# Designing an antibody Fv against a peptidylprolyl isomerase

The target is a eukaryotic peptidylprolyl isomerase: MGVQREILRMGNGKDHPKPGDPVELNYTGYLYDESNPDHHKGKEFDSSKRQGPLKATIGTGDVIRGWDEGVPQMTLGEKAILTMSGDYAYGEKGFPGLIPPNASLVFEVELLKIRNQCI

The starting antibody Fv is: VH: EVQLVESGAEVKKPGSSVKVSCKASGDNFYRSSYSWVRQAPGQGLEWMGGIILAYDLTNYAQKFQGRVTITADESTSTAYMELSSLRSEDTAVYYCARKRLSHSPDALSKFSMDVWGQGTTVTVSS VL: QSALTQPASVSGSLGQSVTISCTGSSSNIGRYDAVSWYQQHPGKAPNLMIYDTTRQSGVSNRFSGSKSGNTASLTISGLQAEDEADYYCSSVTSSGIVVFGGGTKLTVL

Folding the sequences together gives this model.
Amino acid sequence: MGVQREILRMGNGKDHPKPGDPVELNYTGYLYDESNPDHHKGKEFDSSKRQGPLKATIGTGDVIRGWDEGVPQMTLGEKAILTMSGDYAYGEKGFPGLIPPNASLVFEVELLKIRNQCI
Amino acid sequence: EVQLVESGAEVKKPGSSVKVSCKASGDNFYRSSYSWVRQAPGQGLEWMGGIILAYDLTNYAQKFQGRVTITADESTSTAYMELSSLRSEDTAVYYCARKRLSHSPDALSKFSMDVWGQGTTVTVSS
Amino acid sequence: QSALTQPASVSGSLGQSVTISCTGSSSNIGRYDAVSWYQQHPGKAPNLMIYDTTRQSGVSNRFSGSKSGNTASLTISGLQAEDEADYYCSSVTSSGIVVFGGGTKLTVL
């Protein structure tokens, strides 16, 4: 329930995004698959691979709740798995044609920049 | 800045087809939603359908299912709407419009249309 | 027949306020559905004014949107002559289909 974080690569251990901070992220998003031993990564539905890092504001509702709560736990330069229940993602509505109602999601996220600060 | 430029006005006979183009500039074409909305003279706005390349997703309003085809060409940043079996009631202005996909996809997020083309007048007459 | 119901017309005097309603159902203006408002002057493309309850960049703070139950409202305060236009509400159904209201002609007296 909620959002769970598993660190794949440590960040700098000290700099966290605060509510209202602009961040830059690399990410890949998957539907949750309980049977997959690779962090439960199911079908990939979205990534930053083609267009480059996502620029977003954290903690303001501009992104899904699992990111608003999970990304502030990360430190600059960290790569992590964020696993979240459907109510922390796209909820009952889902995203028609892409994400089923109430689907749990897995994101691989890399925190590249907080405000003007990067590694 | 994002701009949408549509193809020019068309005069068509009943039973024929029309294909309207919508060239985007200044946009992340791959990660935007492109919609087609028409407006008959003196009437309101009517959504016909839309396309999102990032998700390989195309949706059509039920009224137009089977007559409308929406496609996109990423190499030219151009969306297309083709309407077949034209009738006089298809006389309208056809707009393309777009919404950048956001990562704020909570249940309240939606496909609004924040940038619009200038409109393409299609006249269907004998 | 539109799935979203708007009054056909409303009017108000310069400097006053008007409210345009947009009534749907739980399937298109429910608790989780964002409602957008568009302004259209004659001969022009529509212009997004309100996305959910948020004004588009560059839109005057005289425009505000709200939602209660299955009804969204656009309120325009301090009416100016330039506000005379057609106004459309819009939402997205649970199946991903975009719907528009029938439109409201605002006359500024």
């Amino acid at each position: 329930m909620g959002v769970q974080r598993e660190i794949l690569r440590m960040g700098n251990g000290k700099d966290h995004p605060k509510p209202g901070d602009p961040v830059e992220l690399n990410y890949t998003g998957y539907l949750y698959d309980e049977s997959n031993p690779d962090h439960h990564k199911g079908k990939e539905f979205d990534s930053s691979k083609r267009q480059g890092p996502l620029k977003a504001t954290i903690g303001t509702g501009d992104v899904i709740r699992g990111w608003d709560e999970g990304v502030p736990q990360m430190t600059l330069g960290e790569k992590a798995i964020l696993t979240m229940s459907g109510d922390y993602a796209y909820g009952e509505k889902g995203f028609p044609g892409l994400i089923p109602p109430n689907a749990s999601l897995v994101f691989e996220v890399e925190l590249l920049k907080i405000r003007n600060q990067c590694i | 800045e994002v701009q949408l430029v549509e193809s020019g006005a068309e005069v068509k006979k009943p039973g024929s087809s029309v294909k309207v183009s919508c060239k985007a500039s200044g946009d992340n074409f791959y990660r935007s939603s492109y919609s087609w909305v028409r407006q008959a003279p003196g009437q309101g706005l009517e959504w016909m359908g839309g396309i999102i390349l990032a998700y390989d997703l195309t949706n059509y309003a039920q009224k137009f299912q089977g007559r409308v085809t929406i496609t996109a060409d990423e190499s030219t940043s151009t969306a297309y709407m083709e309407l077949s079996s034209l009738r006089s009631e298809d006389t309208a202005v056809y707009y393309c419009a777009r919404k950048r996909l956001s990562h704020s996809p909570d249940a309240l997020s939606k496909f609004s249309m924040d940038v619009w083309g200038q409109g393409t007048t299609v006249t269907v007459s004998s | 027949q539109s799935a979203l119901t708007q009054p056909a017309s409303v009017s108000g005097s310069l400097g006053q306020s008007v409210t345009i309603s947009c009534t749907g159902s739980s399937s298109n203006i429910g608790r989780y559905d964002a409602v957008s408002w568009y302004q259209q002057h004659p001969g022009k493309a529509p212009n997004l004014m309100i996305y959910d309850t948020t004004r588009q960049s560059g839109v005057s703070n005289r425009f505000s949107g709200s939602k209660s139950g299955n009804t969204a409202s656009l309120t325009i305060s301090g009416l100016q002559a330039e506000d005379e236009a057609d106004y459309y509400c819009s939402s997205v159904t649970s199946s991903g289909i975009v719907v528009f209201g029938g439109g409201t002609k605002l006359t500024v007296l």

Every structure and binding effect described here is computed, and none is measured.

Round 1. We swap H:Ser104 to Arg and L:Ser95 to Val, and get a poorer predicted binder. (H: and L: mark the antibody's heavy and light chains, target residues have no prefix, and each chain is numbered sequentially.) The CDR-H3 serine only brushes Gly61 through Ile64, and the CDR-L3 serine grazes Pro96. The variant cannot be placed reliably; added bulk at either site may be responsible.

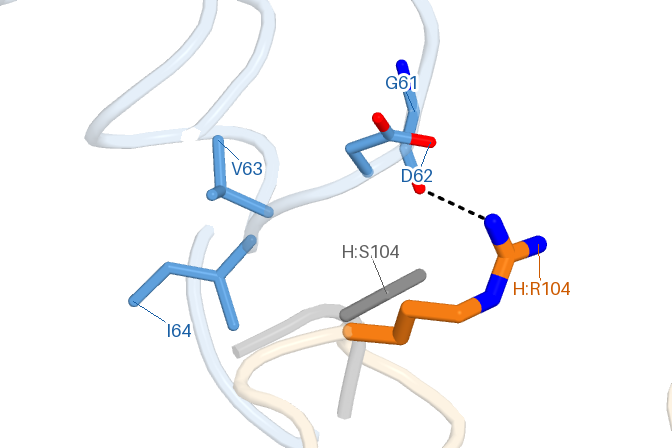
H:Ser104 to Arg beside Gly61, Asp62, Val63 and Ile64, with the old side chain gray, the new one orange and the target's residues blue. In every panel, a dashed line is a polar contact in that particular model; the text follows the consensus of the predictions, so the two can differ.

Round 2. Swapping H:Ile52 to Leu together with L:Gly96 to Leu is computed to be unfavorable. In the parent sequence, the CDR-H2 isoleucine rests against Phe95 and the CDR-L3 glycine lies at the edge of Pro96. The new arrangement is uncertain. Altered branching could spoil the fit against Phe95, or the added side chain could crowd the light-chain loop.

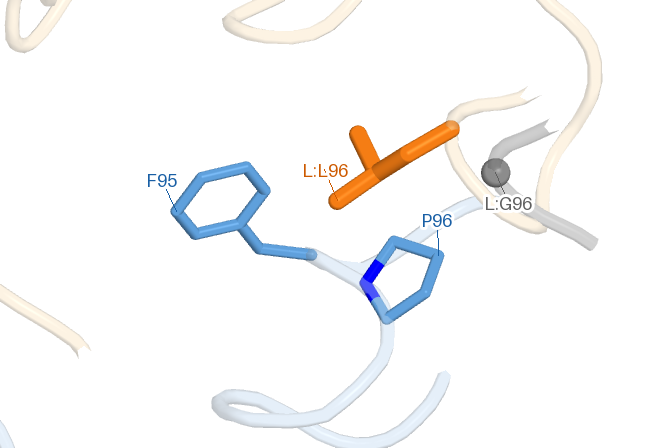
L:Gly96 to Leu, with Phe95 and Pro96.

Round 3. L:Val92 to Glu, in CDR-L3, gives a poorer predicted binder. Valine makes a backbone hydrogen bond with Lys93, whereas glutamate hardly reaches that lysine despite its complementary charge. Elsewhere, H:Tyr55 loses its hydrogen bond to Asp46, and H:Arg31 trades contact with Gln51 for a bond to the Ser47 backbone. A nearby opposite charge does not guarantee a salt bridge.

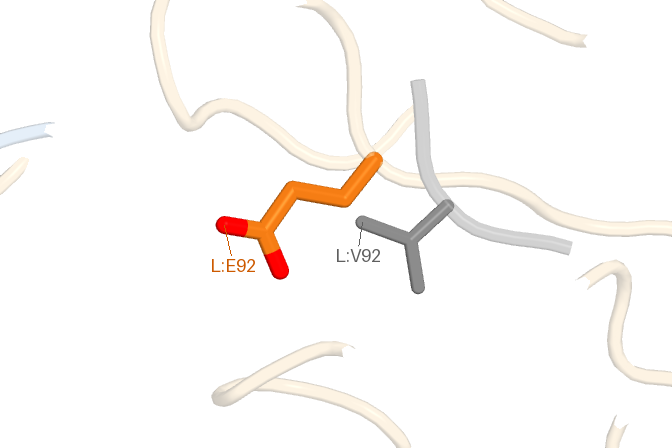
L:Val92 to Glu, with no target residue near enough to draw.

Round 4. H:Ile52 to Leu, now paired with L:Gly96 to Asp, is computed to be strongly unfavorable. No dependable structure shows what happens at Phe95 and Pro96. Since only L:96 differs from round 2, aspartate seems even less welcome there than leucine, perhaps because it brings charge to a nonpolar patch.

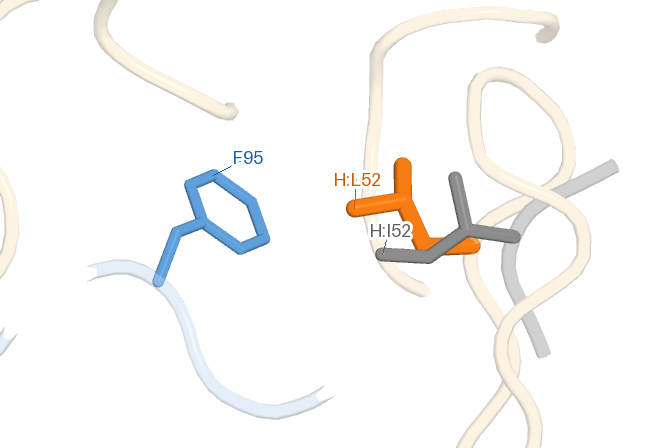
H:Ile52 to Leu, with Phe95.

Round 5. With H:Tyr30 to Glu, in CDR-H1, the Fv is a far poorer predicted binder. The tyrosine lies against Arg50 and Gln51. Glutamate might in principle pair with the arginine, but no convincing binding mode emerges, suggesting that charge cannot replace the ring's broad surface.

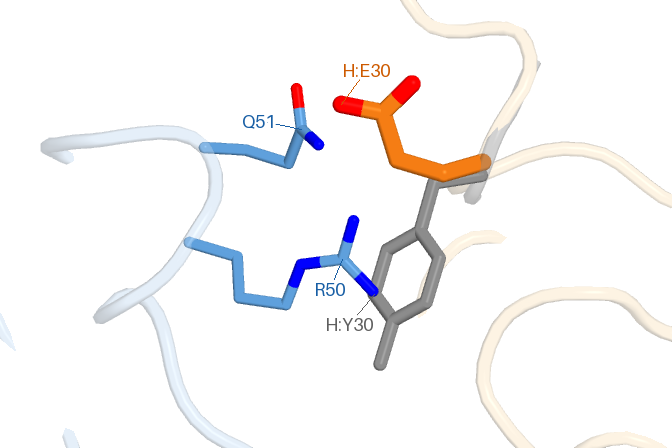
H:Tyr30 to Glu, laid onto the parent's pose beside Arg50 and Gln51.

Round 6. H:Tyr30 to Thr is also computed to be strongly unfavorable. The model cannot settle on a complex. Threonine retains a hydroxyl, but is probably too short to cover Arg50 and Gln51 as tyrosine does.

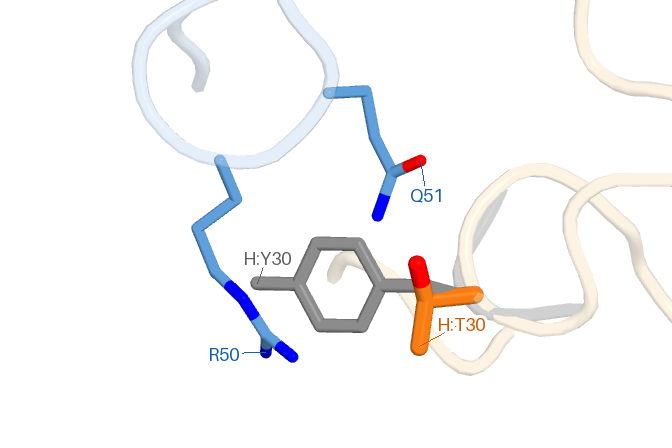
H:Tyr30 to Thr, overlaid on the parent's pose with Arg50 and Gln51.

Round 7. Combining H:Tyr30 to Trp with H:Leu57 to Tyr yields a much poorer predicted binder. Both swaps enlarge a contact residue, one against Arg50 and Gln51, the other in CDR-H2 against Gly97. Either might overfill its space, but the variant's placement is too doubtful to tell.

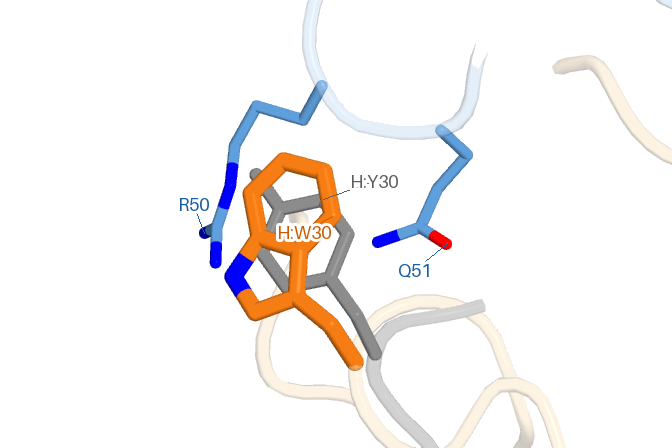
H:Tyr30 to Trp, superimposed on the parent's pose near Arg50 and Gln51.

Round 8. The CDR-H2 swap H:Tyr55 to Glu is computed to be highly unfavorable. Tyrosine hydrogen-bonds to Asp46 and nestles among Asp46, Phe95 and Leu98. Glutamate's position is unresolved, but it would plausibly sacrifice that packing and repel the aspartate.

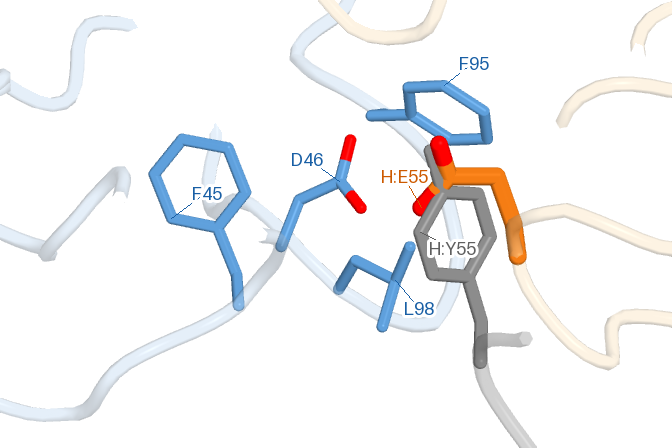
H:Tyr55 to Glu among Phe45, Asp46, Phe95 and Leu98.

Round 9. L:Gly96 to Ser, on its own, makes a poorer predicted binder. Glycine scarcely meets Pro96, and the variant has no trustworthy pose, so contacts explain little. Every variant replacing this glycine fares worse, hinting that the loop needs its small size or backbone freedom.

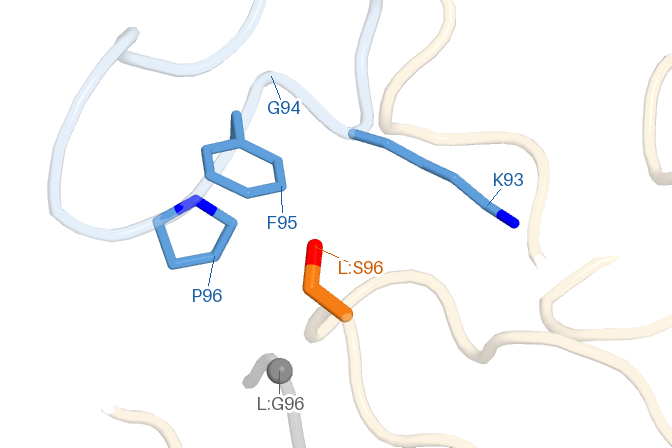
L:Gly96 to Ser alongside Lys93, Gly94, Phe95 and Pro96.

Round 10. H:Pro105 to Arg, in CDR-H3, gives a far better predicted binder and becomes the parent sequence. Proline sits against Ile64 and Tyr90; arginine keeps the Ile64 contact while H:Ala107 takes over at Tyr90. H:Arg31 leaves Gln51 and gains hydrogen bonds to Tyr27 and the Ser47 backbone, although H:Tyr55 loses its bond to Asp46. Removing proline's rigidity may let the loop seat more comfortably.

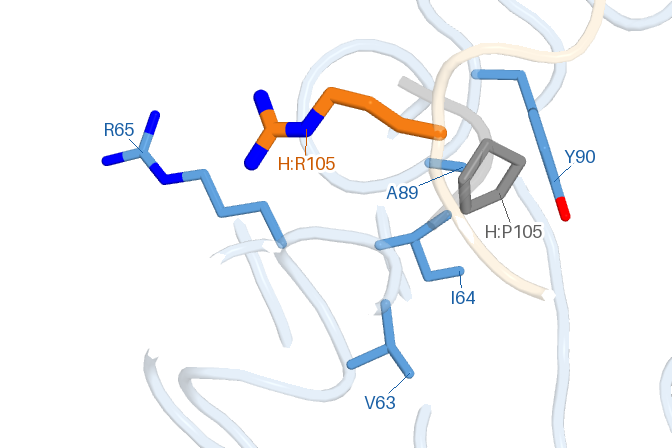
H:Pro105 to Arg, with Val63, Ile64, Arg65, Ala89 and Tyr90.

Round 11. Nearby in CDR-H3, H:His103 to Ile is computed to be strongly unfavorable. Histidine hydrogen-bonds to Tyr27 and touches Leu54. Isoleucine packs more widely, against Tyr27, Leu54, Val63 and Trp67, but cannot make that bond. H:Asn28 also loses its bond to Gln51, while H:Arg31 and H:Arg105 gain packing. The likely lesson is that extra nonpolar contact does not compensate for taking a polar partner from Tyr27.

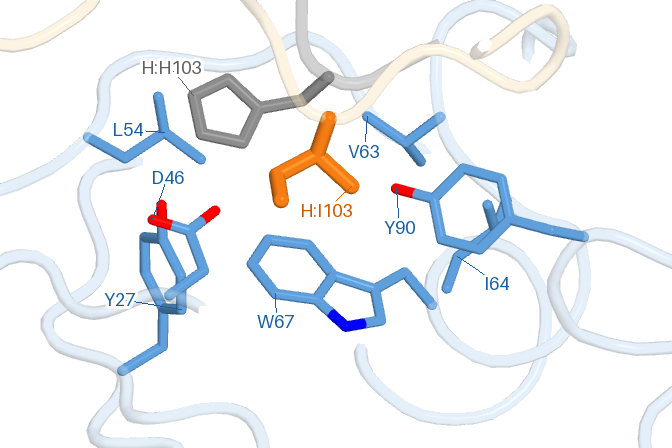
H:His103 to Ile amid target residues including Tyr27, Leu54, Val63 and Trp67.

Round 12. Together, H:Ser33 to Met and H:His103 to Tyr are computed to be favorable, and both join the parent sequence. Tyrosine preserves the Tyr27 hydrogen bond and the Leu54 contact, and adds packing against Tyr27. H:Ile52 regains contact with Phe95, while H:Arg105 releases Ile64. Neither residue at H:33, in CDR-H1, steadily touches the target. The tyrosine has the visible interactions, but methionine could act indirectly, so the credit belongs to the pair.

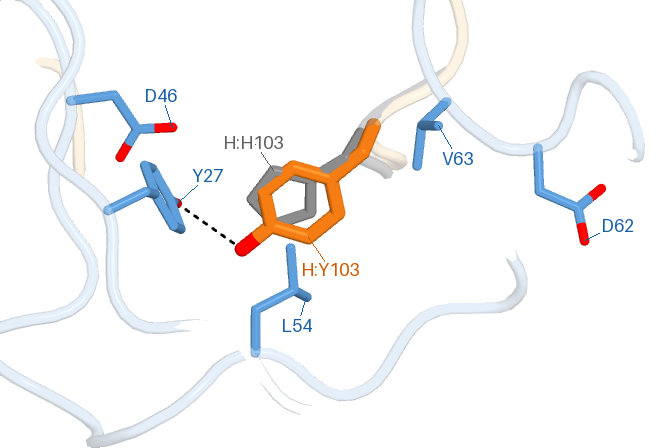
H:His103 to Tyr, with Tyr27, Asp46, Leu54, Asp62 and Val63.

Round 13. Swapping H:Ile52 to Tyr and L:Ser95 to Met produces a much poorer predicted binder. Where isoleucine presses against Phe95, the larger tyrosine only skims it. Methionine, like serine, stays on the fringe of Pro96 and Gly97. Lost Phe95 packing is a plausible cause, though the two swaps are not tested separately.

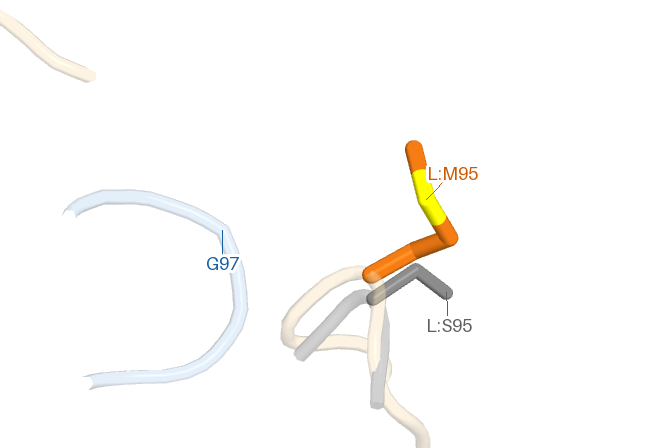
L:Ser95 to Met, with Gly97.

Round 14. H:Lys110 to Ala, in CDR-H3, is a better predicted binder and is carried forward. Both residues contact Phe95, and the only other change is a lost hydrogen bond from H:Asn28 to Gln51, so the contacts do not explain the gain. Perhaps alanine meets the aromatic ring without the cost of confining a flexible, charged side chain.

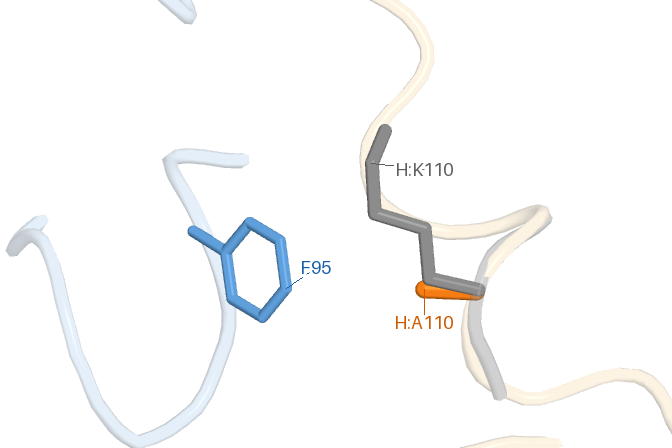
H:Lys110 to Ala, with Phe95.

Round 15. H:Phe111 to Trp leaves predicted binding about the same, so the parent sequence stays. Either ring at this CDR-H3 position covers Phe95 and Pro96. H:Asn28 recovers its Gln51 bond and H:Leu57 meets Gly97, while L:Asp33 stops packing against Lys93; these shifts may cancel.

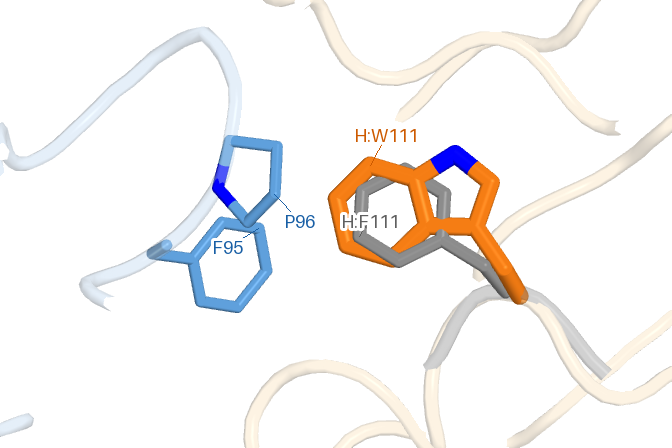
H:Phe111 to Trp, with Phe95 and Pro96.

The best design comes from round 14 and is a far better predicted binder than the start, with a confidently modelled interface. It carries H:Ser33 to Met, H:His103 to Tyr, H:Pro105 to Arg and H:Lys110 to Ala: VH: EVQLVESGAEVKKPGSSVKVSCKASGDNFYRSMYSWVRQAPGQGLEWMGGIILAYDLTNYAQKFQGRVTITADESTSTAYMELSSLRSEDTAVYYCARKRLSYSRDALSAFSMDVWGQGTTVTVSS VL: QSALTQPASVSGSLGQSVTISCTGSSSNIGRYDAVSWYQQHPGKAPNLMIYDTTRQSGVSNRFSGSKSGNTASLTISGLQAEDEADYYCSSVTSSGIVVFGGGTKLTVL

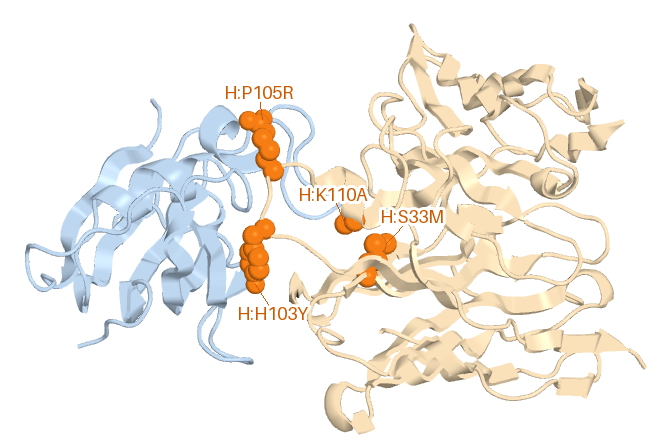
The final complex, with the target pale blue, the binder pale orange and the side chains that differ from the start as orange spheres.

So what does this target want? The predictions favor an interface centered on CDR-H3. At H:103 they favor a ring that can hydrogen-bond to Tyr27 while packing against Leu54 and Val63, with the backbones of H:103 and H:104 pairing with Ile64 and Asp62. At H:105 they prefer arginine, which ends up bonded to the Asp87 backbone, over proline. Around Phe95 and Pro96 they favor fitted nonpolar surfaces: H:Ile52, H:Ala107, H:Leu108, a small residue at H:110, an aromatic at H:111, and L:Val92.

They also favor keeping the tyrosines at H:30 and H:55, and the glycine at L:96. Salt bridges join H:Arg31 to Asp46, framework H:Glu74 to Arg50, and L:Asp33 to Lys93, though no swap tests them. On these predictions, avoid acidic residues at H:30, H:55, L:92 and L:96, and avoid trading the Tyr27 hydrogen bond for hydrophobic contact alone.